The starting design is an antibody Fv set against a largely helical, highly charged face of its target, a protein of the GYD domain superfamily.

Target sequence: MPYYVILSTLTDDGRETLKENPERILEVNKEIEKMGIRVIQQFAVLGPYDFVNIVEAPDNITVMKMSVELGSRGTVQLMTMPAISVEELIKSLKV

Starting design: VH: QVQLVQSGAEVKKPGSSVKVSCKASGGKVKHYAISWVRQAPGQGLEWMGGIRIKYGIPNYAQKFQGRVTITADESTSTAYMELSSLRSEDTAVYYCARVDPDFFMFDFWGQGTLVTVSS VL: DIQMTQSPSSLSASVGDRVTITCRASQSVSLLLNWYQQKPGKAPKLLIYAADYLESGVPSRFSGSGSGTDFTLTISSLQPEDFATYYCQQSSPYSSTFGQGTKVEIK

The predicted pose of the binder on its target:
């Protein structure tokens, strides 16, 4: 299954929701997993983004649908990068 | 705890208008939408429309488009629903409810406002 | 517009019975399906959100399942306080639709 790196930024509405219900992070993760996207690792971070997520998903369309669904709520914005492991990249460059 | 308190019952004549208020207190509500739902006697729930208090932009069910006006006053955390050109079939209990921004469930409801339309 | 159809429209049951109520959407609503309980003269009360999350303070005998178009509310062992009308609801940022309701009556 392809990997994706997803950088998330909470909006003002998203930050207020998180203060009121911190467990919402896990509820959204479960929703995403029901869409066919497996959350491998997730970190809350400091800087221009609020979360770094490493996920597996079957294809770009699945990730795009999830991104439109979550983004349309006005609580989060996602920046998504298709990714491969460094091991896979190294293997692909050897002839 | 979030509470939604609605204005009191009203009796109206056909052709008039009614404006129901819904005041939110006891929590963070300006980042939430408020929806309006009505229920005629012995009938089910009917969504009328809603408004995001912070943004002031309403959405209306197609059935009520043109007759309903939903507004909000962010400074008082109050939403308003105005229904014009009242008919006897508009006799119902009118509810407001807070809408969750992630899953859009209506997690807190007002007590309801009975509007009776009779000649 | 999305149509929401509940089945059955009413049912009679005894305390201790397992009750199942179904809800079908005319098109996929993903997981955005909620369930409410309403007693006469009272506002609706949220039971289940996002298909299967139990609202805080709701007894564990209530459960939800489904995705897409077909959803189910189950009461594992009906209690006297569970005699009420139940509504499913699809909801989005822009619109909402309730099912017609299912009245659960004492047998």
């Amino acid at each position: 299954m392809p990997y994706y790196v997803i950088l998330s930024t909470l909006t003002d509405d998203g930050r207020e929701t998180l203060k009121e219900n911190p467990e919402r992070i896990l509820e959204v993760n479960k929703e995403i997993e029901k869409m066919g996207i497996r959350v491998i690792q997730q970190f809350a971070v400091l800087g221009p983004y609020d979360f770094v997520n490493i996920v597996e998903a079957p294809d770009n369309i699945t990730v795009m649908k999830m991104s439109v669904e979550l983004g349309s709520r006005g609580t989060v914005q996602l920046m998504t990068m298709p990714a491969i492991s460094v091991e896979e990249l190294i293997k692909s460059l050897k002839v | 705890q979030v509470q939604l308190v609605q204005s009191g019952a009203e009796v109206k004549k056909p052709g008039s208008s009614v404006k129901v208020s819904c005041k939110a207190s006891g929590g963070k509500v300006k980042h939430y939408a408020i929806s309006w739902v009505r229920q005629a006697p012995g009938q089910g729930l009917e969504w009328m429309g809603g408004i995001r208090i912070k943004y002031g932009i309403p959405n209306y069910a197609q059935k009520f488009q043109g007759r309903v006006t939903i507004t909000a006053d962010e400074s008082t955390s109050t939403a308003y629903m105005e229904l014009s050109s009242l008919r006897s079939e508009d006799t119902a209990v009118y509810y407001c409810a807070r809408v969750d921004p992630d899953f859009f469930m209506f997690d807190f409801w007002g007590q309801g406002t009975l509007v009776t339309v009779s000649s | 517009d999305i149509q929401m159809t509940q089945s059955p429209s009413s049912l009679s049951a005894s305390v201790g019975d397992r009750v199942t109520i179904t809800c079908r959407a005319s098109q996929s609503v993903s997981l955005l399906l909620n369930w409410y309980q309403q007693k006469p003269g009272k506002a609706p009360k949220l039971l289940i959100y996002a298909a299967d999350y139990l609202e805080s303070g709701v007894p564990s005998r209530f459960s939800g399942s489904g995705s897409g178009t077909d959803f189910t509310l189950t009461i594992s062992s009906l209690q006297p306080e569970d005699f009420a009308t139940y509504y499913c609801q699809q909801s989005s940022p822009y619109s909402s639709t309730f099912g017609q309701g299912t009245k659960v009556e004492i047998k």

Binder residues are labelled VH or VL and numbered sequentially along each chain, not by an antibody scheme. All structures and binding effects here are computed, not measured.

CDR-H1 meets target D13, E16 and E20. CDR-H3 pairs its charges with target E20 and R24 and also reaches E27, R73 and T75, while VL lies along target E27, K30, E31 and K34. Each step is compared with the reference, the best design so far.

Q: What does VH A33->I do in CDR-H1?

A: It is predicted to be neutral, and the reference stands. Neither side chain makes lasting contact with the target, so the added bulk seems to have nothing to grip.

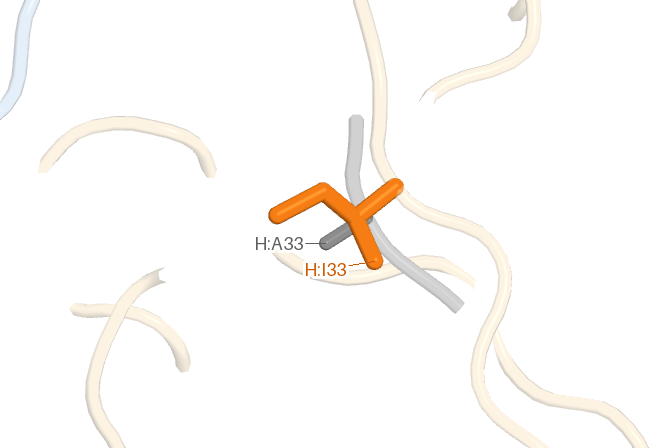
VH A33->I, with no target residue near enough to draw; close-ups show the old side chain in gray, the new in orange and target residues in blue. Each close-up shows one of several predicted models, with close polar atoms joined by dashes; only those that persist from model to model count as bonds in the text.

Q: What about VH P101->S, in CDR-H3?

A: Predicted affinity is about the same, and the change is not kept. Proline rests on target T75, while serine only grazes T17, R73 and T75. The salt bridge from VL D52 to target K30 also lapses, with little apparent cost.

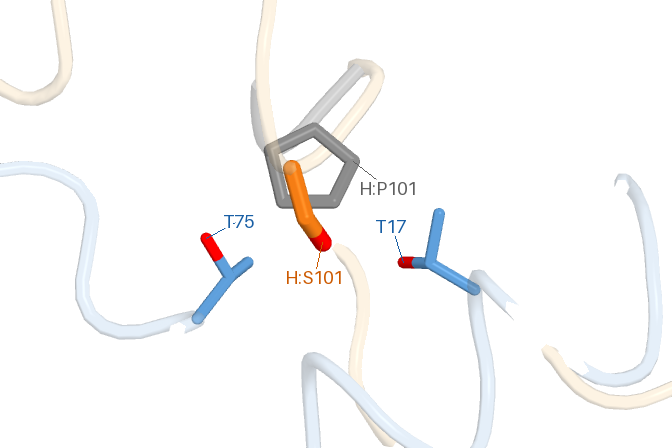
VH P101->S beside target T17 and T75.

Q: How does VH F104->L fare in the same loop?

A: It is predicted to be harmless but no gain, so phenylalanine stays. The ring lies against target R73. Leucine loses that contact, but VL L32 picks one up with the same arginine, which may compensate.

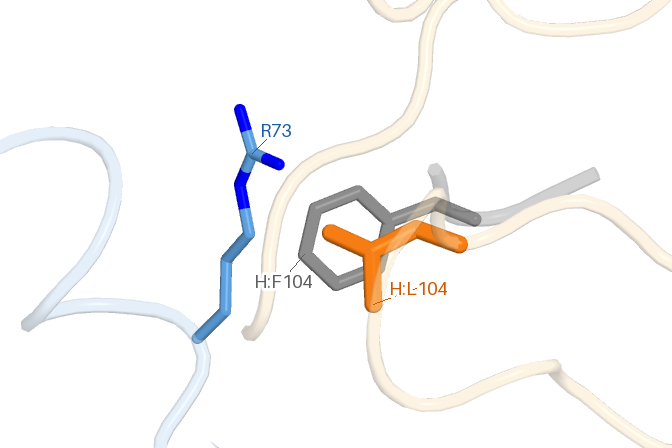
VH F104->L beside target R73.

Q: What happens with VL Y53->W, in CDR-L2?

A: The design scores below the reference. Tyrosine leans on target E27 and K30 and hydrogen-bonds to the E27 backbone. Tryptophan touches both residues but loses the bond, and its larger ring may fit less comfortably.

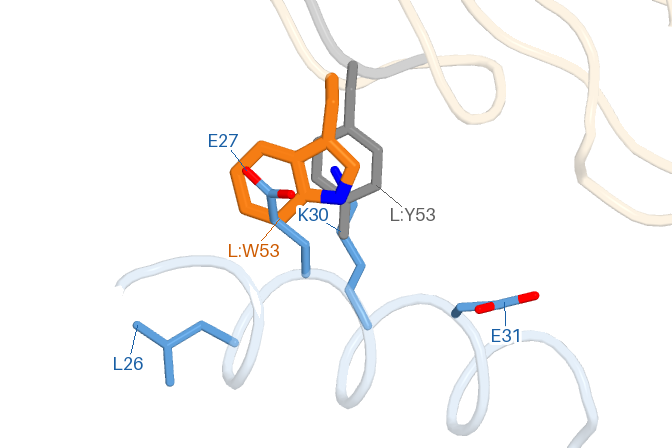
VL Y53->W with target L26, E27, K30 and E31.

Q: And VL Y53->G?

A: This is predicted to be severely deleterious. The model can no longer place the binder reliably, so there are no new contacts to read. Glycine removes the side chain that covers target E27 and K30, and may also loosen the loop.

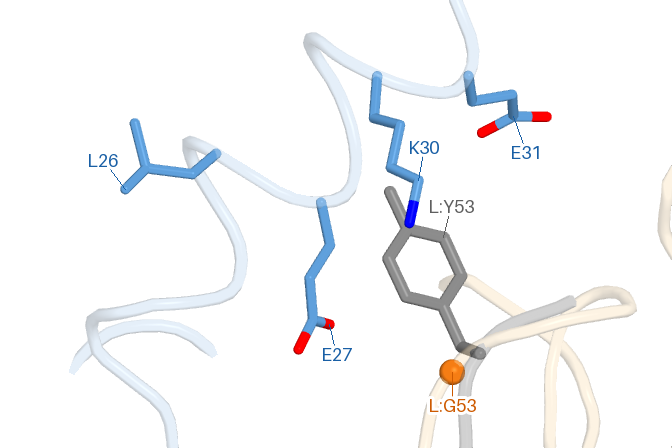
VL Y53->G with target L26, E27, K30 and E31.

Q: What follows from VH F103->S, in CDR-H3?

A: The design is far less likely to bind, by the model, and its position on the target becomes uncertain. Phenylalanine lies across target R24 and E27. Charged side chains have nonpolar stems that a ring can cover, and small, polar serine probably cannot do that job.

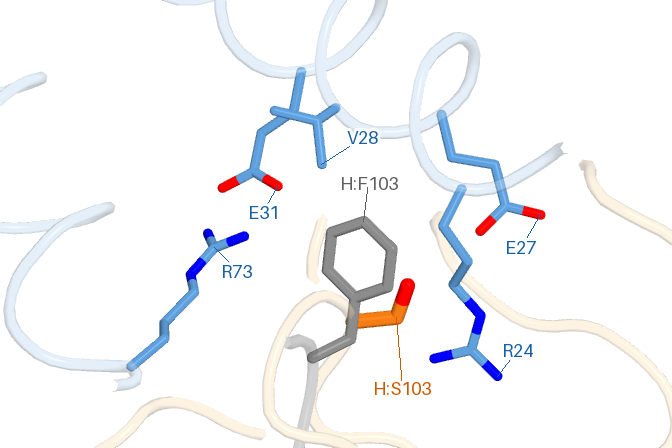
VH F103->S with target R24, E27, V28, E31 and R73.

Q: What is the effect of VL L31->I, in CDR-L1?

A: Predicted affinity increases, and this design becomes the reference. Leucine touches target E31 and K34, whereas isoleucine touches only E31. The contacts alone do not explain the gain, though branching nearer the backbone may suit the site.

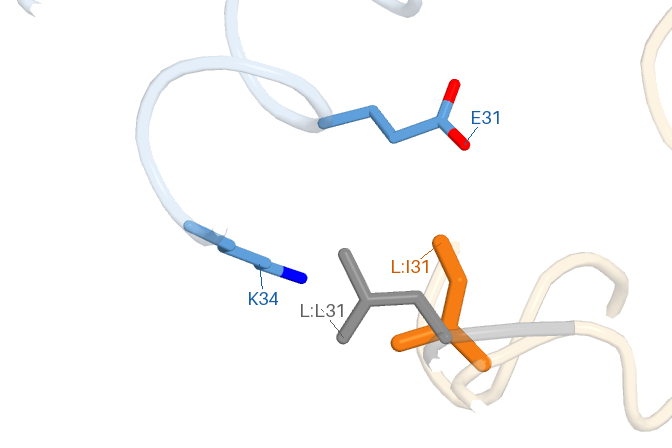
VL L31->I beside target E31 and K34.

Q: What do VH G26->W and VL I31->H do together?

A: The pair is predicted to be harmful and is dropped. Histidine trades contact with target E31 for K34, while VH position 26, in CDR-H1, stays off the target with either residue. Losing the E31 contact or straining a loop by replacing glycine could each be responsible.

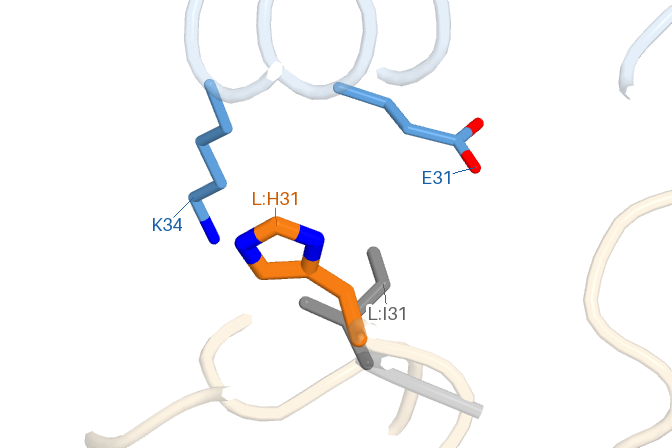
VL I31->H beside target E31 and K34.

Q: How does VH D102->A, in CDR-H3, fare with VL Y53->G?

A: The combination scores below the reference. Aspartate forms a salt bridge with target R24 and a hydrogen bond with T75; alanine keeps only the backbone bond to R73. Glycine hardly reaches target E27, and VL Y49 loses its hydrogen bond there.

New contacts, including VL A50 with target E27 and VL Y49 with R24, suggest some resettling. It is unclear why the drop is milder than with VL Y53->G alone on the earlier reference.

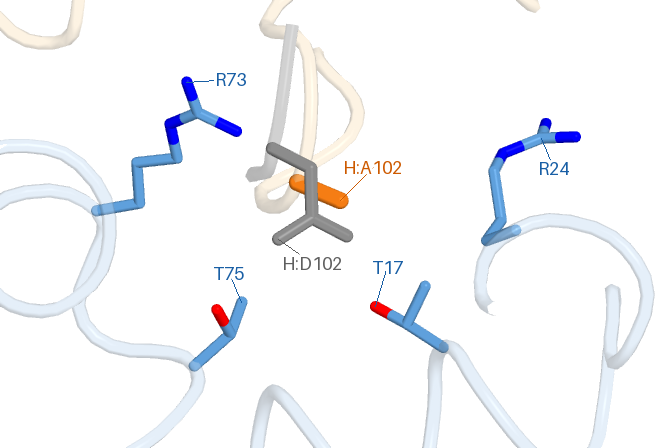
VH D102->A with target T17, R24, R73 and T75.

Q: What comes of VH Y32->K in CDR-H1 with VL P93->I in CDR-L3?

A: They are predicted to be beneficial, and both enter the reference. Tyrosine's hydrogen bond to target E20 gives way to one from lysine to T17, and positive charge plausibly suits the nearby E16 and E20. Isoleucine brushes target S72 and R73, where proline had no lasting contact. Neither change is tested alone, so the credit cannot be assigned.

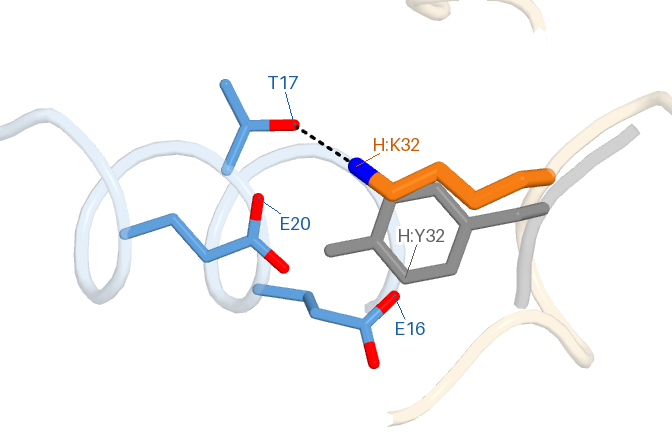
VH Y32->K with target E16, T17 and E20.

Q: What if VH D102->S is paired with the framework change VL Y49->F?

A: Predicted affinity decreases sharply. Serine still touches target R24 and keeps the backbone bond to R73, but loses the salt bridge and the bond to T75. Phenylalanine stays against target E27 without the hydroxyl that bonded to it. Either loss could matter, and a new salt bridge from VH K32 to target E20 does not make up the difference.

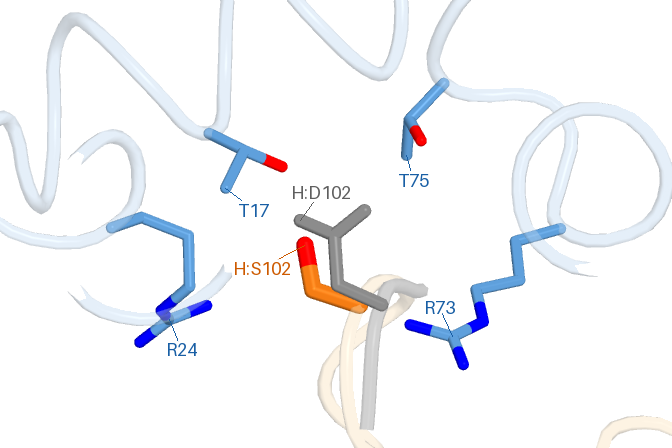
VH D102->S with target T17, R24, R73 and T75.

Q: What do VL D52->E, in CDR-L2, and VL I93->D do?

A: Together they are predicted to be neutral, and neither is kept. Glutamate preserves the salt bridges to target K30 and K34, suggesting that either acid can serve. Aspartate at VL 93 only skims target S72. Meanwhile VL Y53 loses its bond to the target E27 backbone and its contact with K30.

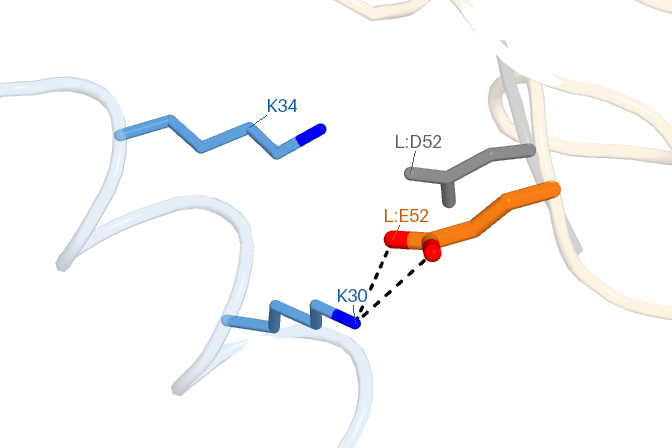
VL D52->E beside target K30 and K34.

Q: How does VL Y53->I turn out?

A: It is predicted to be helpful and is carried forward. Isoleucine sits against target E27, giving up tyrosine's backbone bond and K30 contact, so those appear dispensable. Given the results for tryptophan and glycine, the site may prefer moderate, nonpolar bulk.

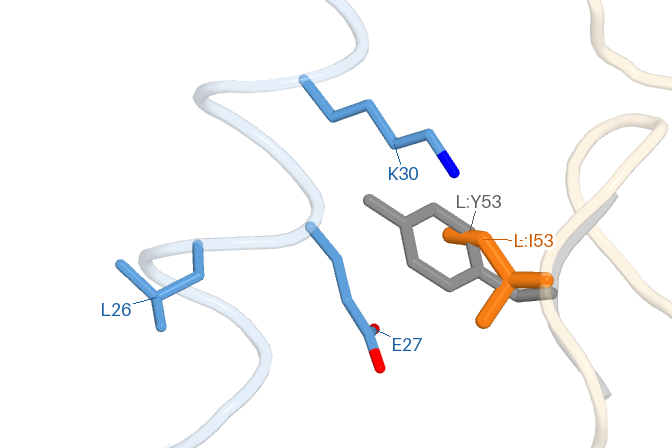
VL Y53->I with target L26, E27 and K30.

Q: What happens with VH M105->E, in CDR-H3?

A: The design is less likely to bind, by the model. Methionine just reaches target R24, and glutamate forms a salt bridge with it. VH K54 also gains one with target D12, but VH K32 loses its bond to T17, and VH D107 comes close to the like-charged E20. With VH D100 and D102 already paired to R24, another acid may crowd the area with negative charge.

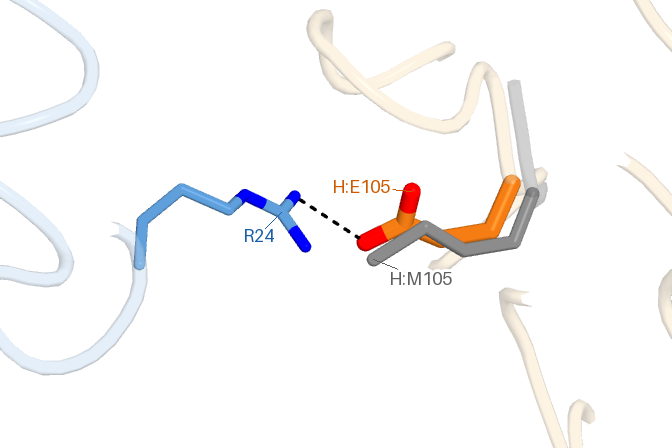
VH M105->E beside target R24.

Q: What about VH K28->S, in CDR-H1?

A: The design scores level with the reference, and lysine stays. In the reference, lysine simply rests against target E16; serine does too and adds a hydrogen bond. Such a bond may be worth little where water competes for it.

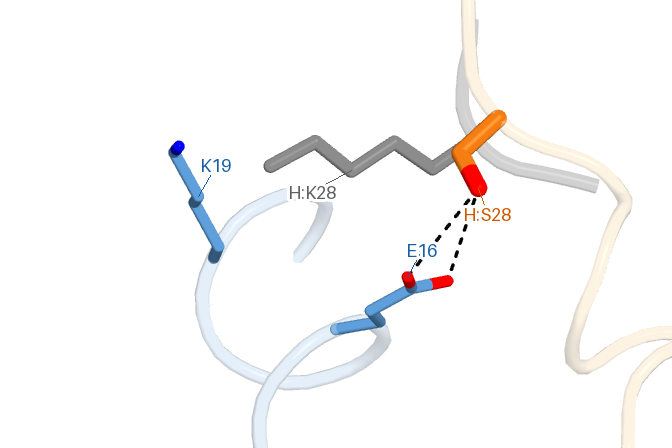
VH K28->S beside target E16 and K19.

Q: How do VH K54->S, in CDR-H2, and VH D102->E fare together?

A: They are predicted to be deleterious and are not adopted. Neither residue at VH 54 holds contact with the target. The longer glutamate keeps the bonds to target T75 and the R73 backbone and reaches V28, but its salt bridge moves from R24 to R73. That switch is a plausible cause, though the changes are not separated.

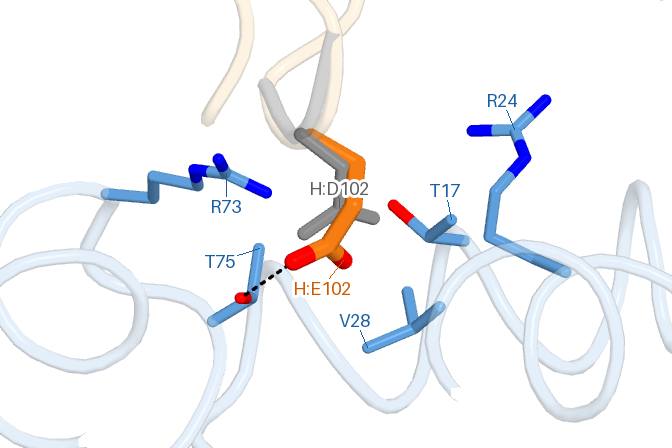
VH D102->E with target T17, R24, V28, R73 and T75.

The best design carries VH Y32->K and VL L31->I, Y53->I and P93->I. It scores far above the start, and its interface is modelled with confidence.

Final design: VH: QVQLVQSGAEVKKPGSSVKVSCKASGGKVKHKAISWVRQAPGQGLEWMGGIRIKYGIPNYAQKFQGRVTITADESTSTAYMELSSLRSEDTAVYYCARVDPDFFMFDFWGQGTLVTVSS VL: DIQMTQSPSSLSASVGDRVTITCRASQSVSILLNWYQQKPGKAPKLLIYAADILESGVPSRFSGSGSGTDFTLTISSLQPEDFATYYCQQSSIYSSTFGQGTKVEIK

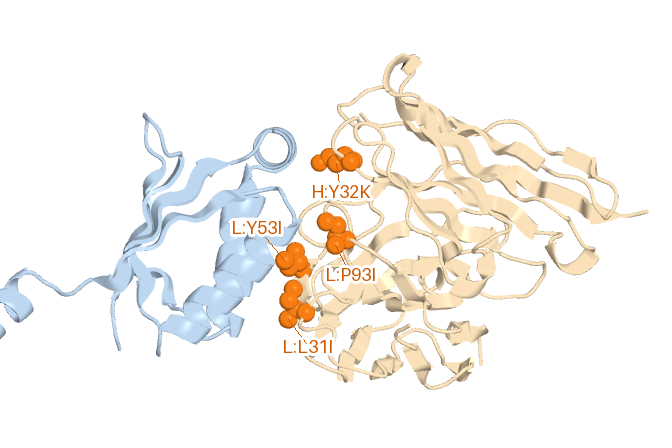
The whole final complex, with the target pale blue, the binder pale orange and side chains that differ from the start as orange spheres.

For this target, the predictions favor nonpolar cover for the stems of charged residues, surrounded by matched charges. VH F103 appears central, its ring spanning target R24, E27, V28 and E31. Compact isoleucines suit VL 31 and VL 53, against target E31 and E27.

Around these, the favored design has acids at VH 100 and 102 for target R24, an acid at VL 52 for K30 and K34, and arginines at VH 52 and 98 for D13 and E20. Aspartate at VH 102, the hydroxyl of VL Y49, and VH K32 with VL I93 look worth keeping, though each is tested only alongside another change. VH 28, 33, 101 and 104 tolerate the substitutions tried.

The predictions argue against serine at VH 103, glycine or tryptophan at VL 53, and an extra acid at VH 105. Here, an added salt bridge or hydrogen bond does not by itself raise predicted affinity.